# Mutations in a nanobody designed against a bacterial response regulator receiver protein

Target sequence: MRKILIIDDSLYQRRSIRKILSQKPYEIQEATNGREGLEMLKSYQPDCVILDILMPDMDGLAFLATTQKQGETTPIIVLTADIQETTRRECQRLGASAIEYKPLSPLDSEKFLEMVERIIQSKGGAST

Starting nanobody, numbered sequentially along the chain: EVQLVESGGGLVQAGGSLRLSCVASGINIRDEVMAWYRQPPGNERDWVATIYDERTIYADSVKGRFTVSRDNAKNTLYLQMNSLEPEDTATYYCWDQIRDIWGQGTLVTVSS

Co-folded model of the target and the binder:
Amino acid sequence: MRKILIIDDSLYQRRSIRKILSQKPYEIQEATNGREGLEMLKSYQPDCVILDILMPDMDGLAFLATTQKQGETTPIIVLTADIQETTRRECQRLGASAIEYKPLSPLDSEKFLEMVERIIQSKGGAST
Amino acid sequence: EVQLVESGGGLVQAGGSLRLSCVASGINIRDEVMAWYRQPPGNERDWVATIYDERTIYADSVKGRFTVSRDNAKNTLYLQMNSLEPEDTATYYCWDQIRDIWGQGTLVTVSS
Repeated sequence: MRKILIIDDSLYQRRSIRKILSQKPYEIQEATNGREGLEMLKSYQPDCVILDILMPDMDGLAFLATTQKQGETTPIIVLTADIQETTRRECQRLGASAIEYKPLSPLDSEKFLEMVERIIQSKGGAST
Repeated sequence: EVQLVESGGGLVQAGGSLRLSCVASGINIRDEVMAWYRQPPGNERDWVATIYDERTIYADSVKGRFTVSRDNAKNTLYLQMNSLEPEDTATYYCWDQIRDIWGQGTLVTVSS
């Protein structure tokens, strides 16, 4: 069973993301801030992380910088309301596997789920 | 052994300024993701600012008033705090995010 970690400080946002992911047999855990997210990345060992950039405890860019410098190979998908191009470029530089934007329409939700599946399979692709 | 030692805290009146220092040993601060956190009395630690590479990021509550910087030659992280308010009263900690190592903190008290 594939494991997904959601890192987002908003209960509403985490519930929305969980509802989209519920269409697949994922195991899902949640972190409410970046520091808890870093801890759970180690303890839960997810197959994929869904990360919000705008968090009050730790900026999601700092999360990405930390995981990159730690040599973390788990794919991280950014899902954020921050539409600034400078944020997009920094996420790419810091090794985000994808960058998607809130809110997700129903069609966007289908595409998001397909992208999550593709990224999880791509992490295992060298072994295929 | 990696150590982080904060200093520069004290009592200051509202509207005043302080500069905090965090001296690192056992690491090159230029290669780390460094952060300032603060713990108000009776509360949890709150994020203040982060610096990595040549980028700085601030909590909304301090943006425009606080500046994080570092001096790689002195292996020291700084937090310049301007326009201080009573709500800024806290113990301030520096944190190496990569290694998960904290300093022991320095107390800042802002009187009205």

All structures and binding effects described here were computed, not measured.

## 1. Position 52

With histidine in place of Tyr52, the predicted verdict was an impaired binder. In the parent, this CDR2 tyrosine lay against the target's Ala65 and Leu94 and hydrogen-bonded to its Glu90. The mutant could not be placed reliably on the target. Histidine, being shorter and more polar, probably could not fill both roles. The starting design remained the parent.

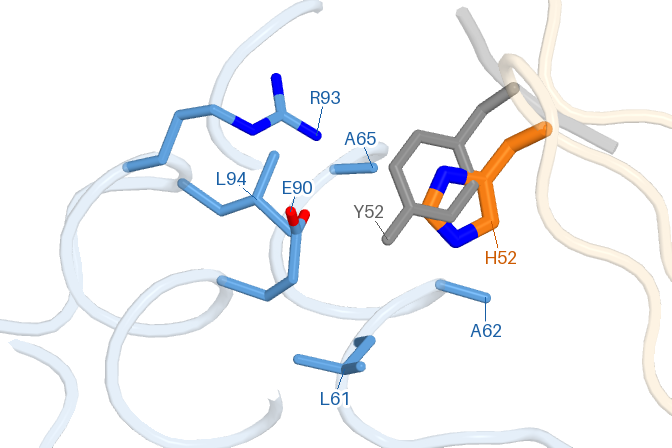
Tyr52 (gray) and its histidine replacement (orange), with target residues including Ala65, Glu90 and Leu94 (blue). The close-ups each come from a single predicted structure, whose polar contacts are dashed; only those that persist from model to model count as bonds in the text.

## 2. Positions 57 and 98

The form with phenylalanine in place of Ile57 and leucine in place of Ile98 was predicted to grip the target far less tightly. Ile57 in CDR2 had touched the target's Asp59, while Ile98 in CDR3 had rested against target Lys69 and made a backbone hydrogen bond to Gln70. No dependable complex emerged, and the effects of the two mutations could not be separated. Neither was kept.

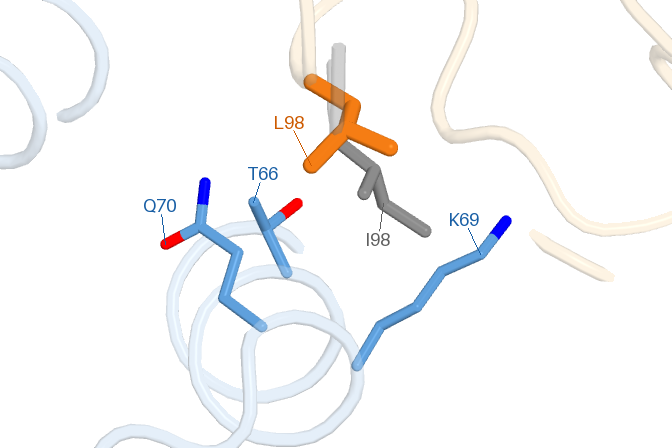
Leucine in place of Ile98, near target Thr66, Lys69 and Gln70.

## 3. Position 55

For asparagine in place of Arg55, predicted binding got worse. The parent's CDR2 arginine had lain along the target's Glu90 and formed a salt bridge with it. The mutant's placement was uncertain, but asparagine may have been too short to maintain a useful contact with that carboxylate. Arginine was retained.

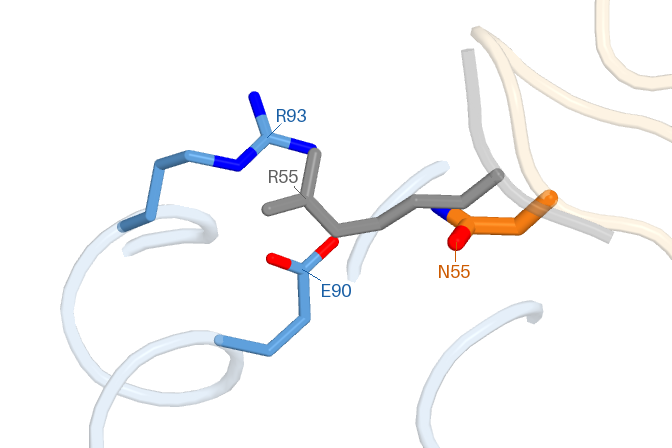
Asparagine in place of Arg55, with target Glu90 and Arg93.

## 4. Positions 52 and 98

With leucine in place of Tyr52 and methionine in place of Ile98, the binder likely ranked far below the parent. It had no well-defined binding mode. Leucine lacks the ring that met target Ala65 and Leu94 and the hydroxyl that bonded to Glu90, while methionine altered the side chain beside target Lys69. This mutant alone could not apportion the loss, and it was discarded.

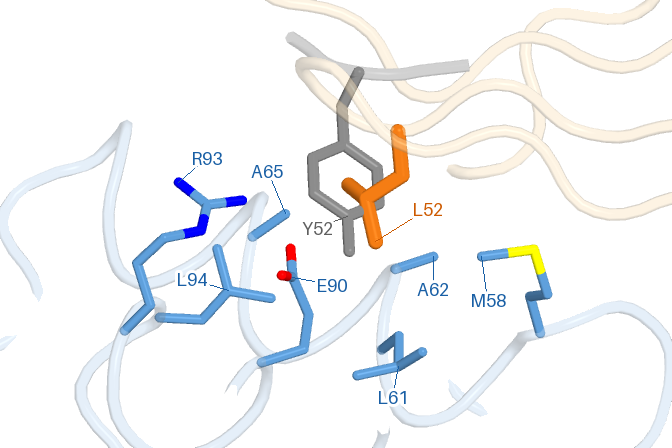
Leucine in place of Tyr52, near target Ala65, Glu90 and Leu94.

## 5. Position 55

As for glutamate in place of Arg55, the mutant was predicted to bind much more loosely, and it was dropped. Its orientation on the target was unresolved. The charge reversal presumably turned the salt bridge with target Glu90 into a repulsion, which would explain a larger penalty than neutral asparagine incurred.

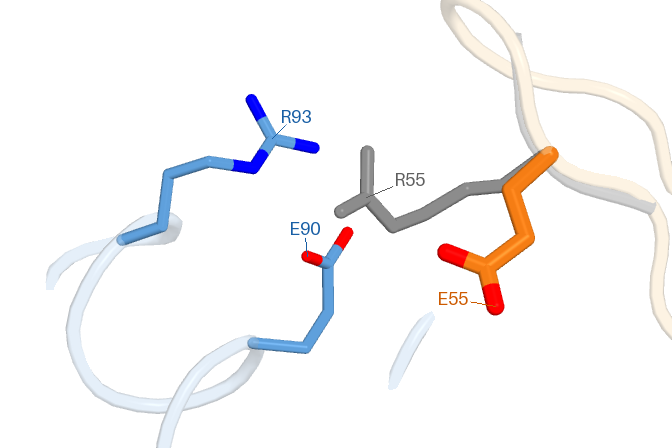
Glutamate in place of Arg55, overlaid on the parent's pose with target Glu90 and Arg93.

## 6. Position 33

Carrying tryptophan in place of Val33, the binder was expected to attach far less firmly. The small CDR1 valine had fitted against Ala65 and Lys69 on a target helix. No credible complex was obtained, plausibly because the bulky indole could not be accommodated so close to that helix. Valine stayed.

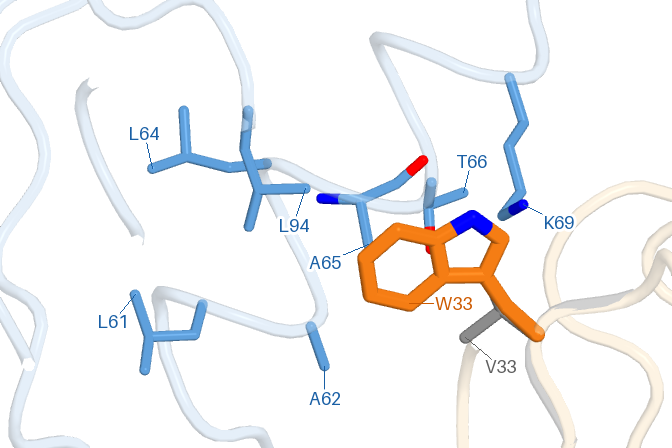
Tryptophan in place of Val33, overlaid on the parent's pose near target Ala62, Ala65 and Lys69.

## 7. Position 31

For asparagine in place of Asp31, the computed verdict was a roughly equivalent binder. Both side chains at this CDR1 position only grazed the target's Lys69, so the negative charge apparently contributed little. The binder's framework Tyr37 gained a contact with target Arg35, without evident benefit. The parent was unchanged.

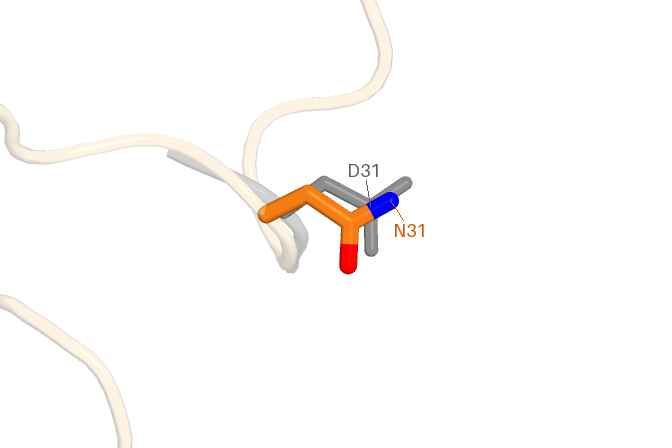
Asparagine in place of Asp31, with no target residue close enough to be drawn.

## 8. Position 31

The form with alanine in place of Asp31 was predicted to grip the target about as tightly as the parent. Alanine kept the same marginal contact with target Lys69. Since even removing the polar group made little difference, this position appeared peripheral to the interface. The mutation was not adopted.

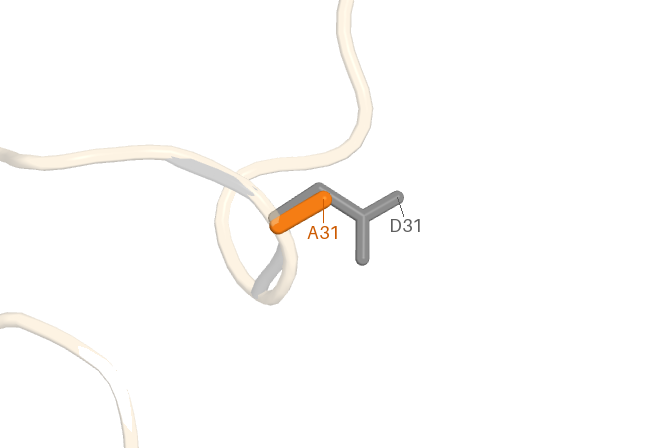
Alanine in place of Asp31, with no target residue within drawing range.

## 9. Position 98

When it came to arginine in place of Ile98, modelled binding became much worse. Isoleucine had offered a nonpolar surface to the target's Lys69, whereas arginine would bring a positive charge next to that lysine. Repulsion was a plausible cause, although the mutant's structure was too uncertain to show it. Isoleucine was kept.

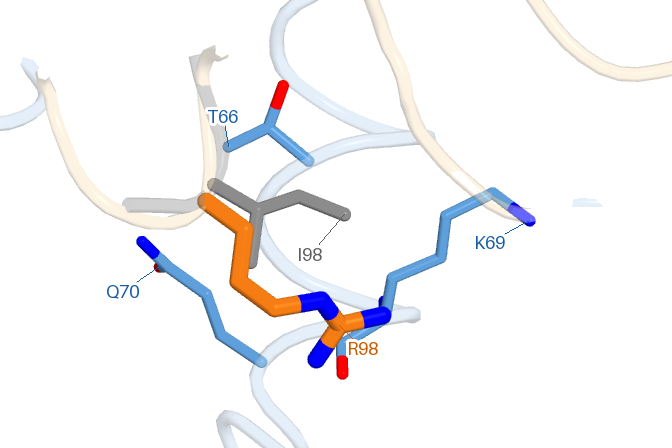
Arginine in place of Ile98, overlaid on the parent's pose with target Thr66, Lys69 and Gln70.

## 10. Position 55

With histidine in place of Arg55, the binder likely ranked alongside the parent. Histidine still lay against target Glu90 and exchanged the salt bridge for a hydrogen bond. Elsewhere, the binder's Tyr52 gained contact with target Leu61, and its Trp102 lost contact with target Arg35. A side chain able to reach and bond to Glu90 thus seemed sufficient, even without a full positive charge. The parent was not replaced.

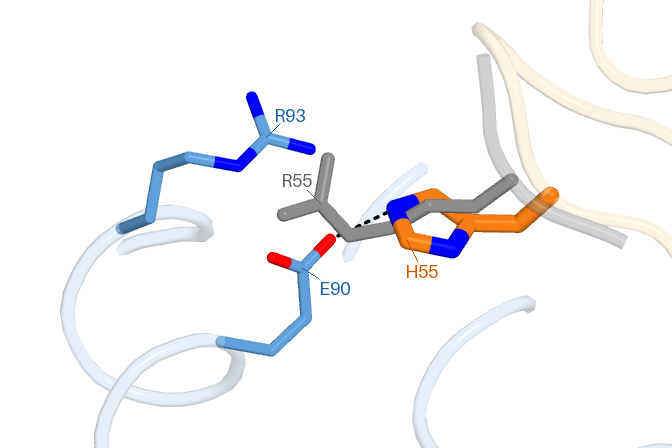
Histidine in place of Arg55, with target Glu90 and Arg93.

## 11. Position 33

Regarding glycine in place of Val33, the prediction was much looser binding, with no trustworthy placement. Glycine removed the side chain that had met target Ala65 and Lys69, and may also have made CDR1 more flexible. Together with the tryptophan result, this suggested a site with narrow size limits. The mutant was set aside.

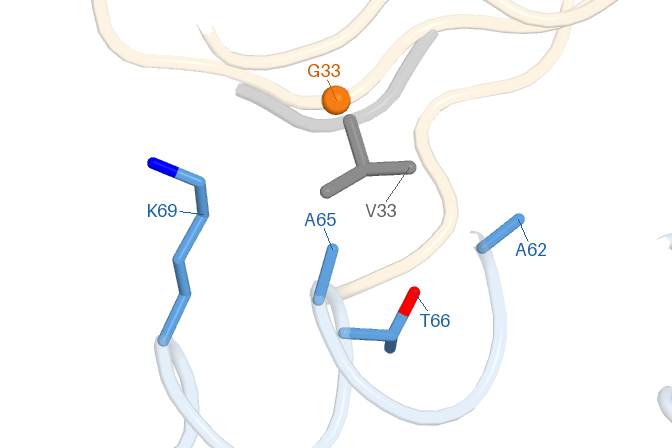
Glycine in place of Val33, overlaid on the parent's pose near target Ala65 and Lys69.

## 12. Position 50

Carrying tyrosine in place of Thr50, the binder was expected to attach with about equal firmness. The CDR2 threonine had touched target Ala62, and the larger ring reached Asp59 as well. The binder's Gln97 also gained a hydrogen bond to the backbone of target Ala62, and its Asp100 a salt bridge with target Arg35. The contacts did not explain why these additions brought no advantage. Threonine was retained.

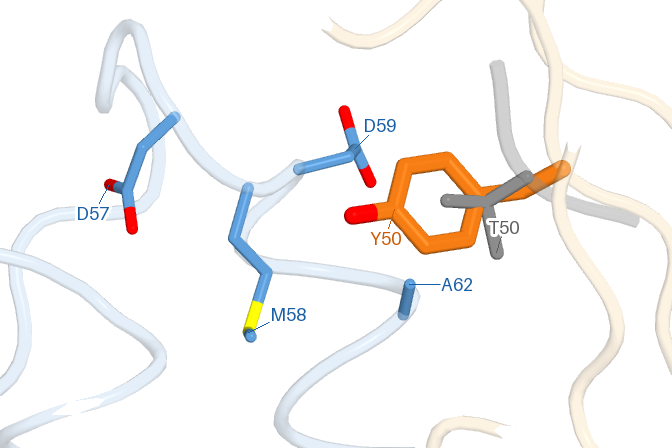
Tyrosine in place of Thr50, near target Asp59 and Ala62.

## 13. Positions 31 and 50

With tyrosine in place of Asp31 and asparagine in place of Thr50, the predicted verdict was an impaired binder. The complex was poorly defined. Asparagine may have suited the methyl group of target Ala62 less well than threonine or tyrosine did, or a large ring at binder position 31 may have crowded target Lys69. Neither mutation was tested alone, and both were dropped.

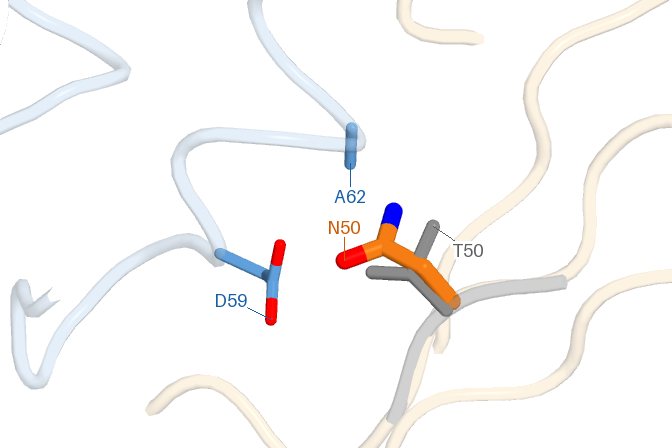
Asparagine in place of Thr50, with target Asp59 and Ala62.

## 14. Position 98

The form with methionine in place of Ile98 was computed to grip about as tightly as the parent, which was kept. Methionine preserved the contact with target Lys69 and the backbone hydrogen bond to Gln70. The binder's Gln97 additionally touched target Leu38 and bonded to the Ala62 backbone, and its Asp100 paired with target Arg35. This tolerance pointed to leucine at position 52 as the likelier cause of the loss in mutant 4.

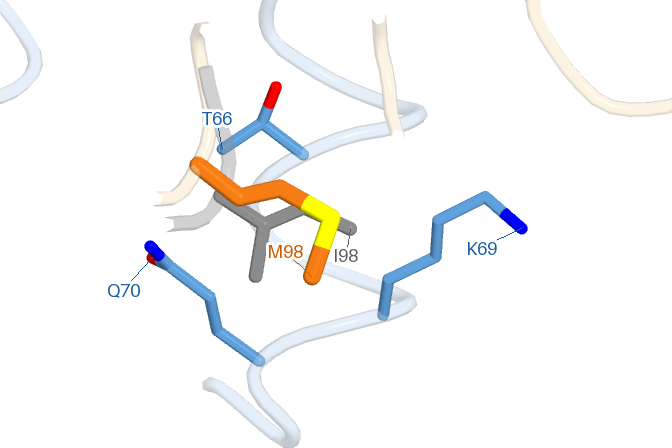
Methionine in place of Ile98, with target Thr66, Lys69 and Gln70.

## 15. Position 52

For glutamine in place of Tyr52, predicted binding got far worse, and no stable binding mode was identified. Glutamine can donate hydrogen bonds but offers no aromatic face to target Ala65 and Leu94. As with histidine and leucine, the likely shortfall was that it could not both cover that nonpolar patch and reach Glu90. Tyrosine remained.

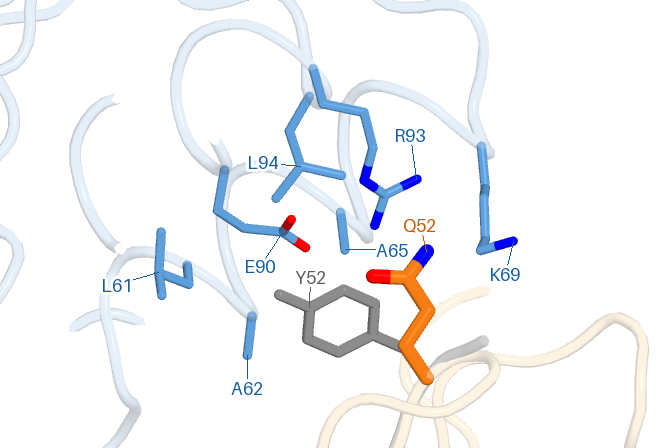
Glutamine in place of Tyr52, overlaid on the parent's pose near target Ala65, Glu90 and Leu94.

## 16. Position 97

With methionine in place of Gln97, the binder likely ranked above the parent. The CDR3 glutamine had touched target Met58 and hydrogen-bonded to Thr66. Methionine gave up that bond but lay against both Met58 and Ala62 of the target. A flexible hydrophobic side chain apparently matched this largely nonpolar surface better than an amide did. This mutant became the parent.

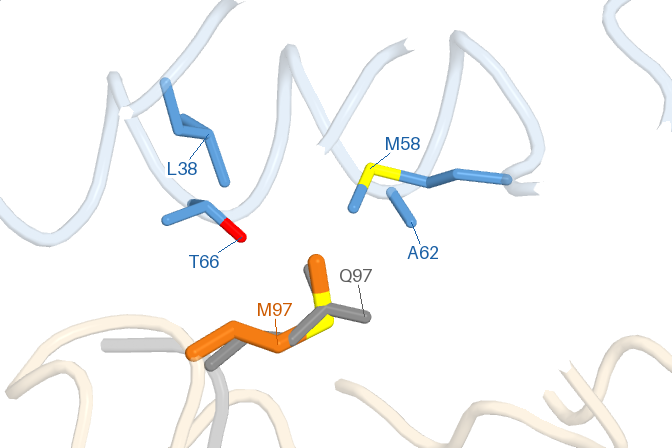
Methionine in place of Gln97, with target Leu38, Met58, Ala62 and Thr66.

## 17. Positions 30 and 57

As for glutamate in place of Arg30 together with serine in place of Ile57, the mutant was predicted to bind much more tightly than the Met97 parent. Serine hydrogen-bonded to target Asp59, which isoleucine had only touched, and the binder's Val33 gained contact with target Ala62. CDR1 position 30 made no persistent target contact before or after. A hydroxyl plausibly suited the aspartate better, but the charge reversal at position 30 could have acted indirectly, so neither mutation could be credited alone. Both were carried forward in the new parent.

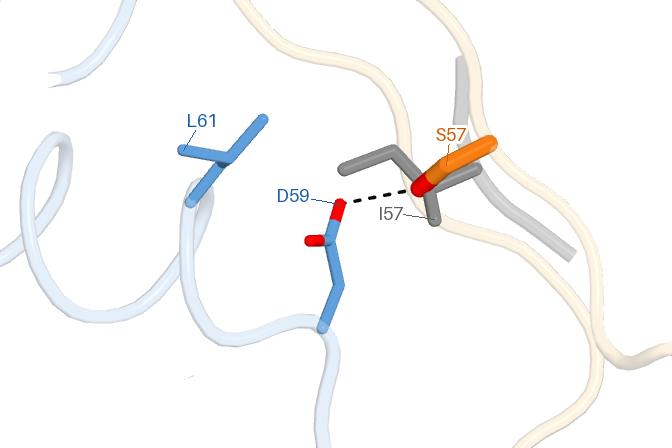
Serine in place of Ile57, with target Asp59 and Leu61.

## 18. Positions 53 and 98

Carrying valine in place of Asp53 and glutamate in place of Ile98, the binder was expected to attach far less firmly. The CDR2 aspartate had formed salt bridges with target Lys69 and Arg93, which valine cannot make. Glutamate put a charge where isoleucine had rested against target Thr66 and Lys69. Without a reliable complex or separate mutants, either change could have been responsible. The parent stood.

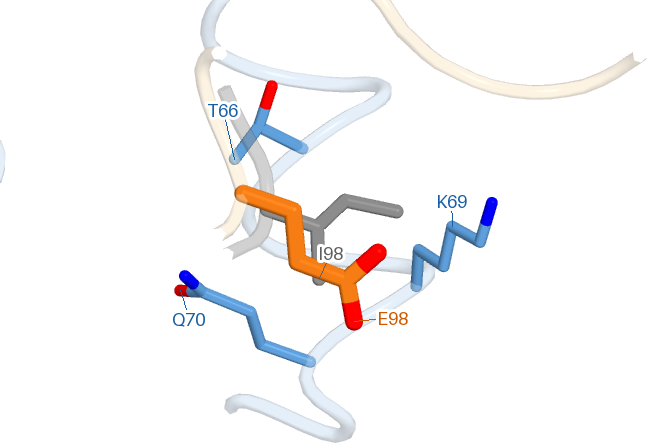
Glutamate in place of Ile98, with target Thr66, Lys69 and Gln70.

## 19. Positions 31 and 33

With lysine in place of Asp31 and glutamate in place of Val33, the computed verdict was a severely impaired binder. No convincing placement was found. Glutamate may have buried a charge where valine had met target Ala62, Ala65 and Lys69, while the new lysine could have repelled that same Lys69. The earlier sensitivity of position 33 made glutamate the stronger suspect, though this was not isolated. Neither mutation was kept.

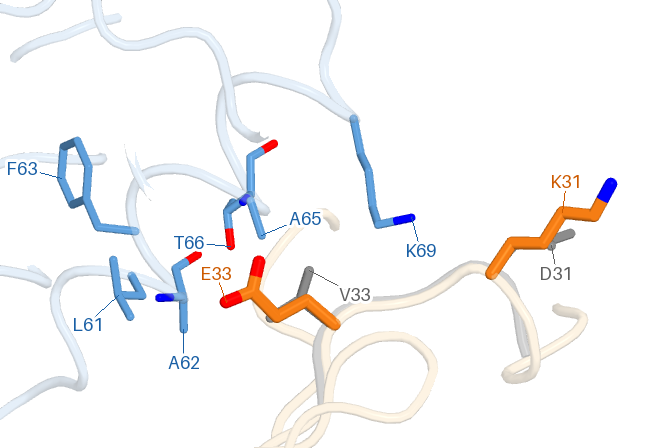
Glutamate in place of Val33 and lysine in place of Asp31, overlaid on the parent's pose near target Ala62, Ala65 and Lys69.

## Best design and the target's preferences

The best design was mutant 17, which carried Glu30, Ser57 and Met97. It had a confidently modelled interface and was predicted to bind far better than the starting nanobody.

Final sequence: EVQLVESGGGLVQAGGSLRLSCVASGINIEDEVMAWYRQPPGNERDWVATIYDERTSYADSVKGRFTVSRDNAKNTLYLQMNSLEPEDTATYYCWDMIRDIWGQGTLVTVSS

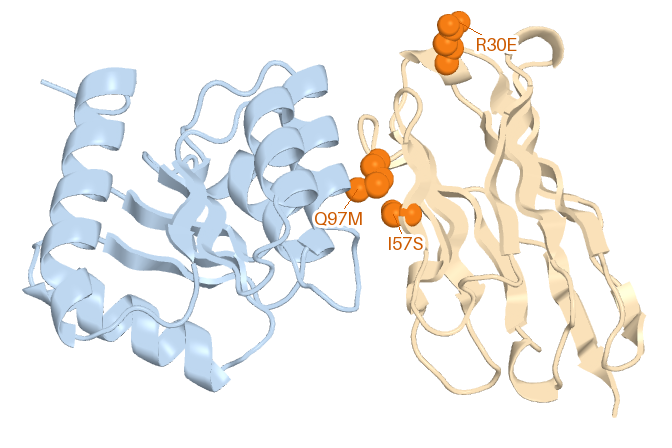
The final complex, with the target pale blue, the binder pale orange and the side chains that differ from the start as orange spheres.

The predictions favored nonpolar side chains of suitable size against the target's Met58 and the helix running from Leu61 to Lys69. On the binder, these were valine at 33, methionine at 97, and isoleucine or methionine at 98. Tyr52 covered target Leu61, Ala62, Ala65 and Leu94 while bonding to Glu90, and no tested replacement matched it. The binder's Tyr37, Trp47 and Trp95, never varied, lay against the target's Asp57–Asp59 loop, with Trp95 also meeting Arg35.

Around this core, the models favored complementary polar groups: the binder's Asp53 facing target Lys69 and Arg93, arginine or histidine at 55 facing target Glu90, and serine at 57 facing target Asp59, the last supported only in combination with Glu30. Binder position 31 tolerated asparagine or alanine, and position 50 tolerated tyrosine. The predictions argued against replacing Tyr52, making position 33 much larger or smaller, placing asparagine or glutamate at 55, or putting arginine at 98 beside the target's Lys69.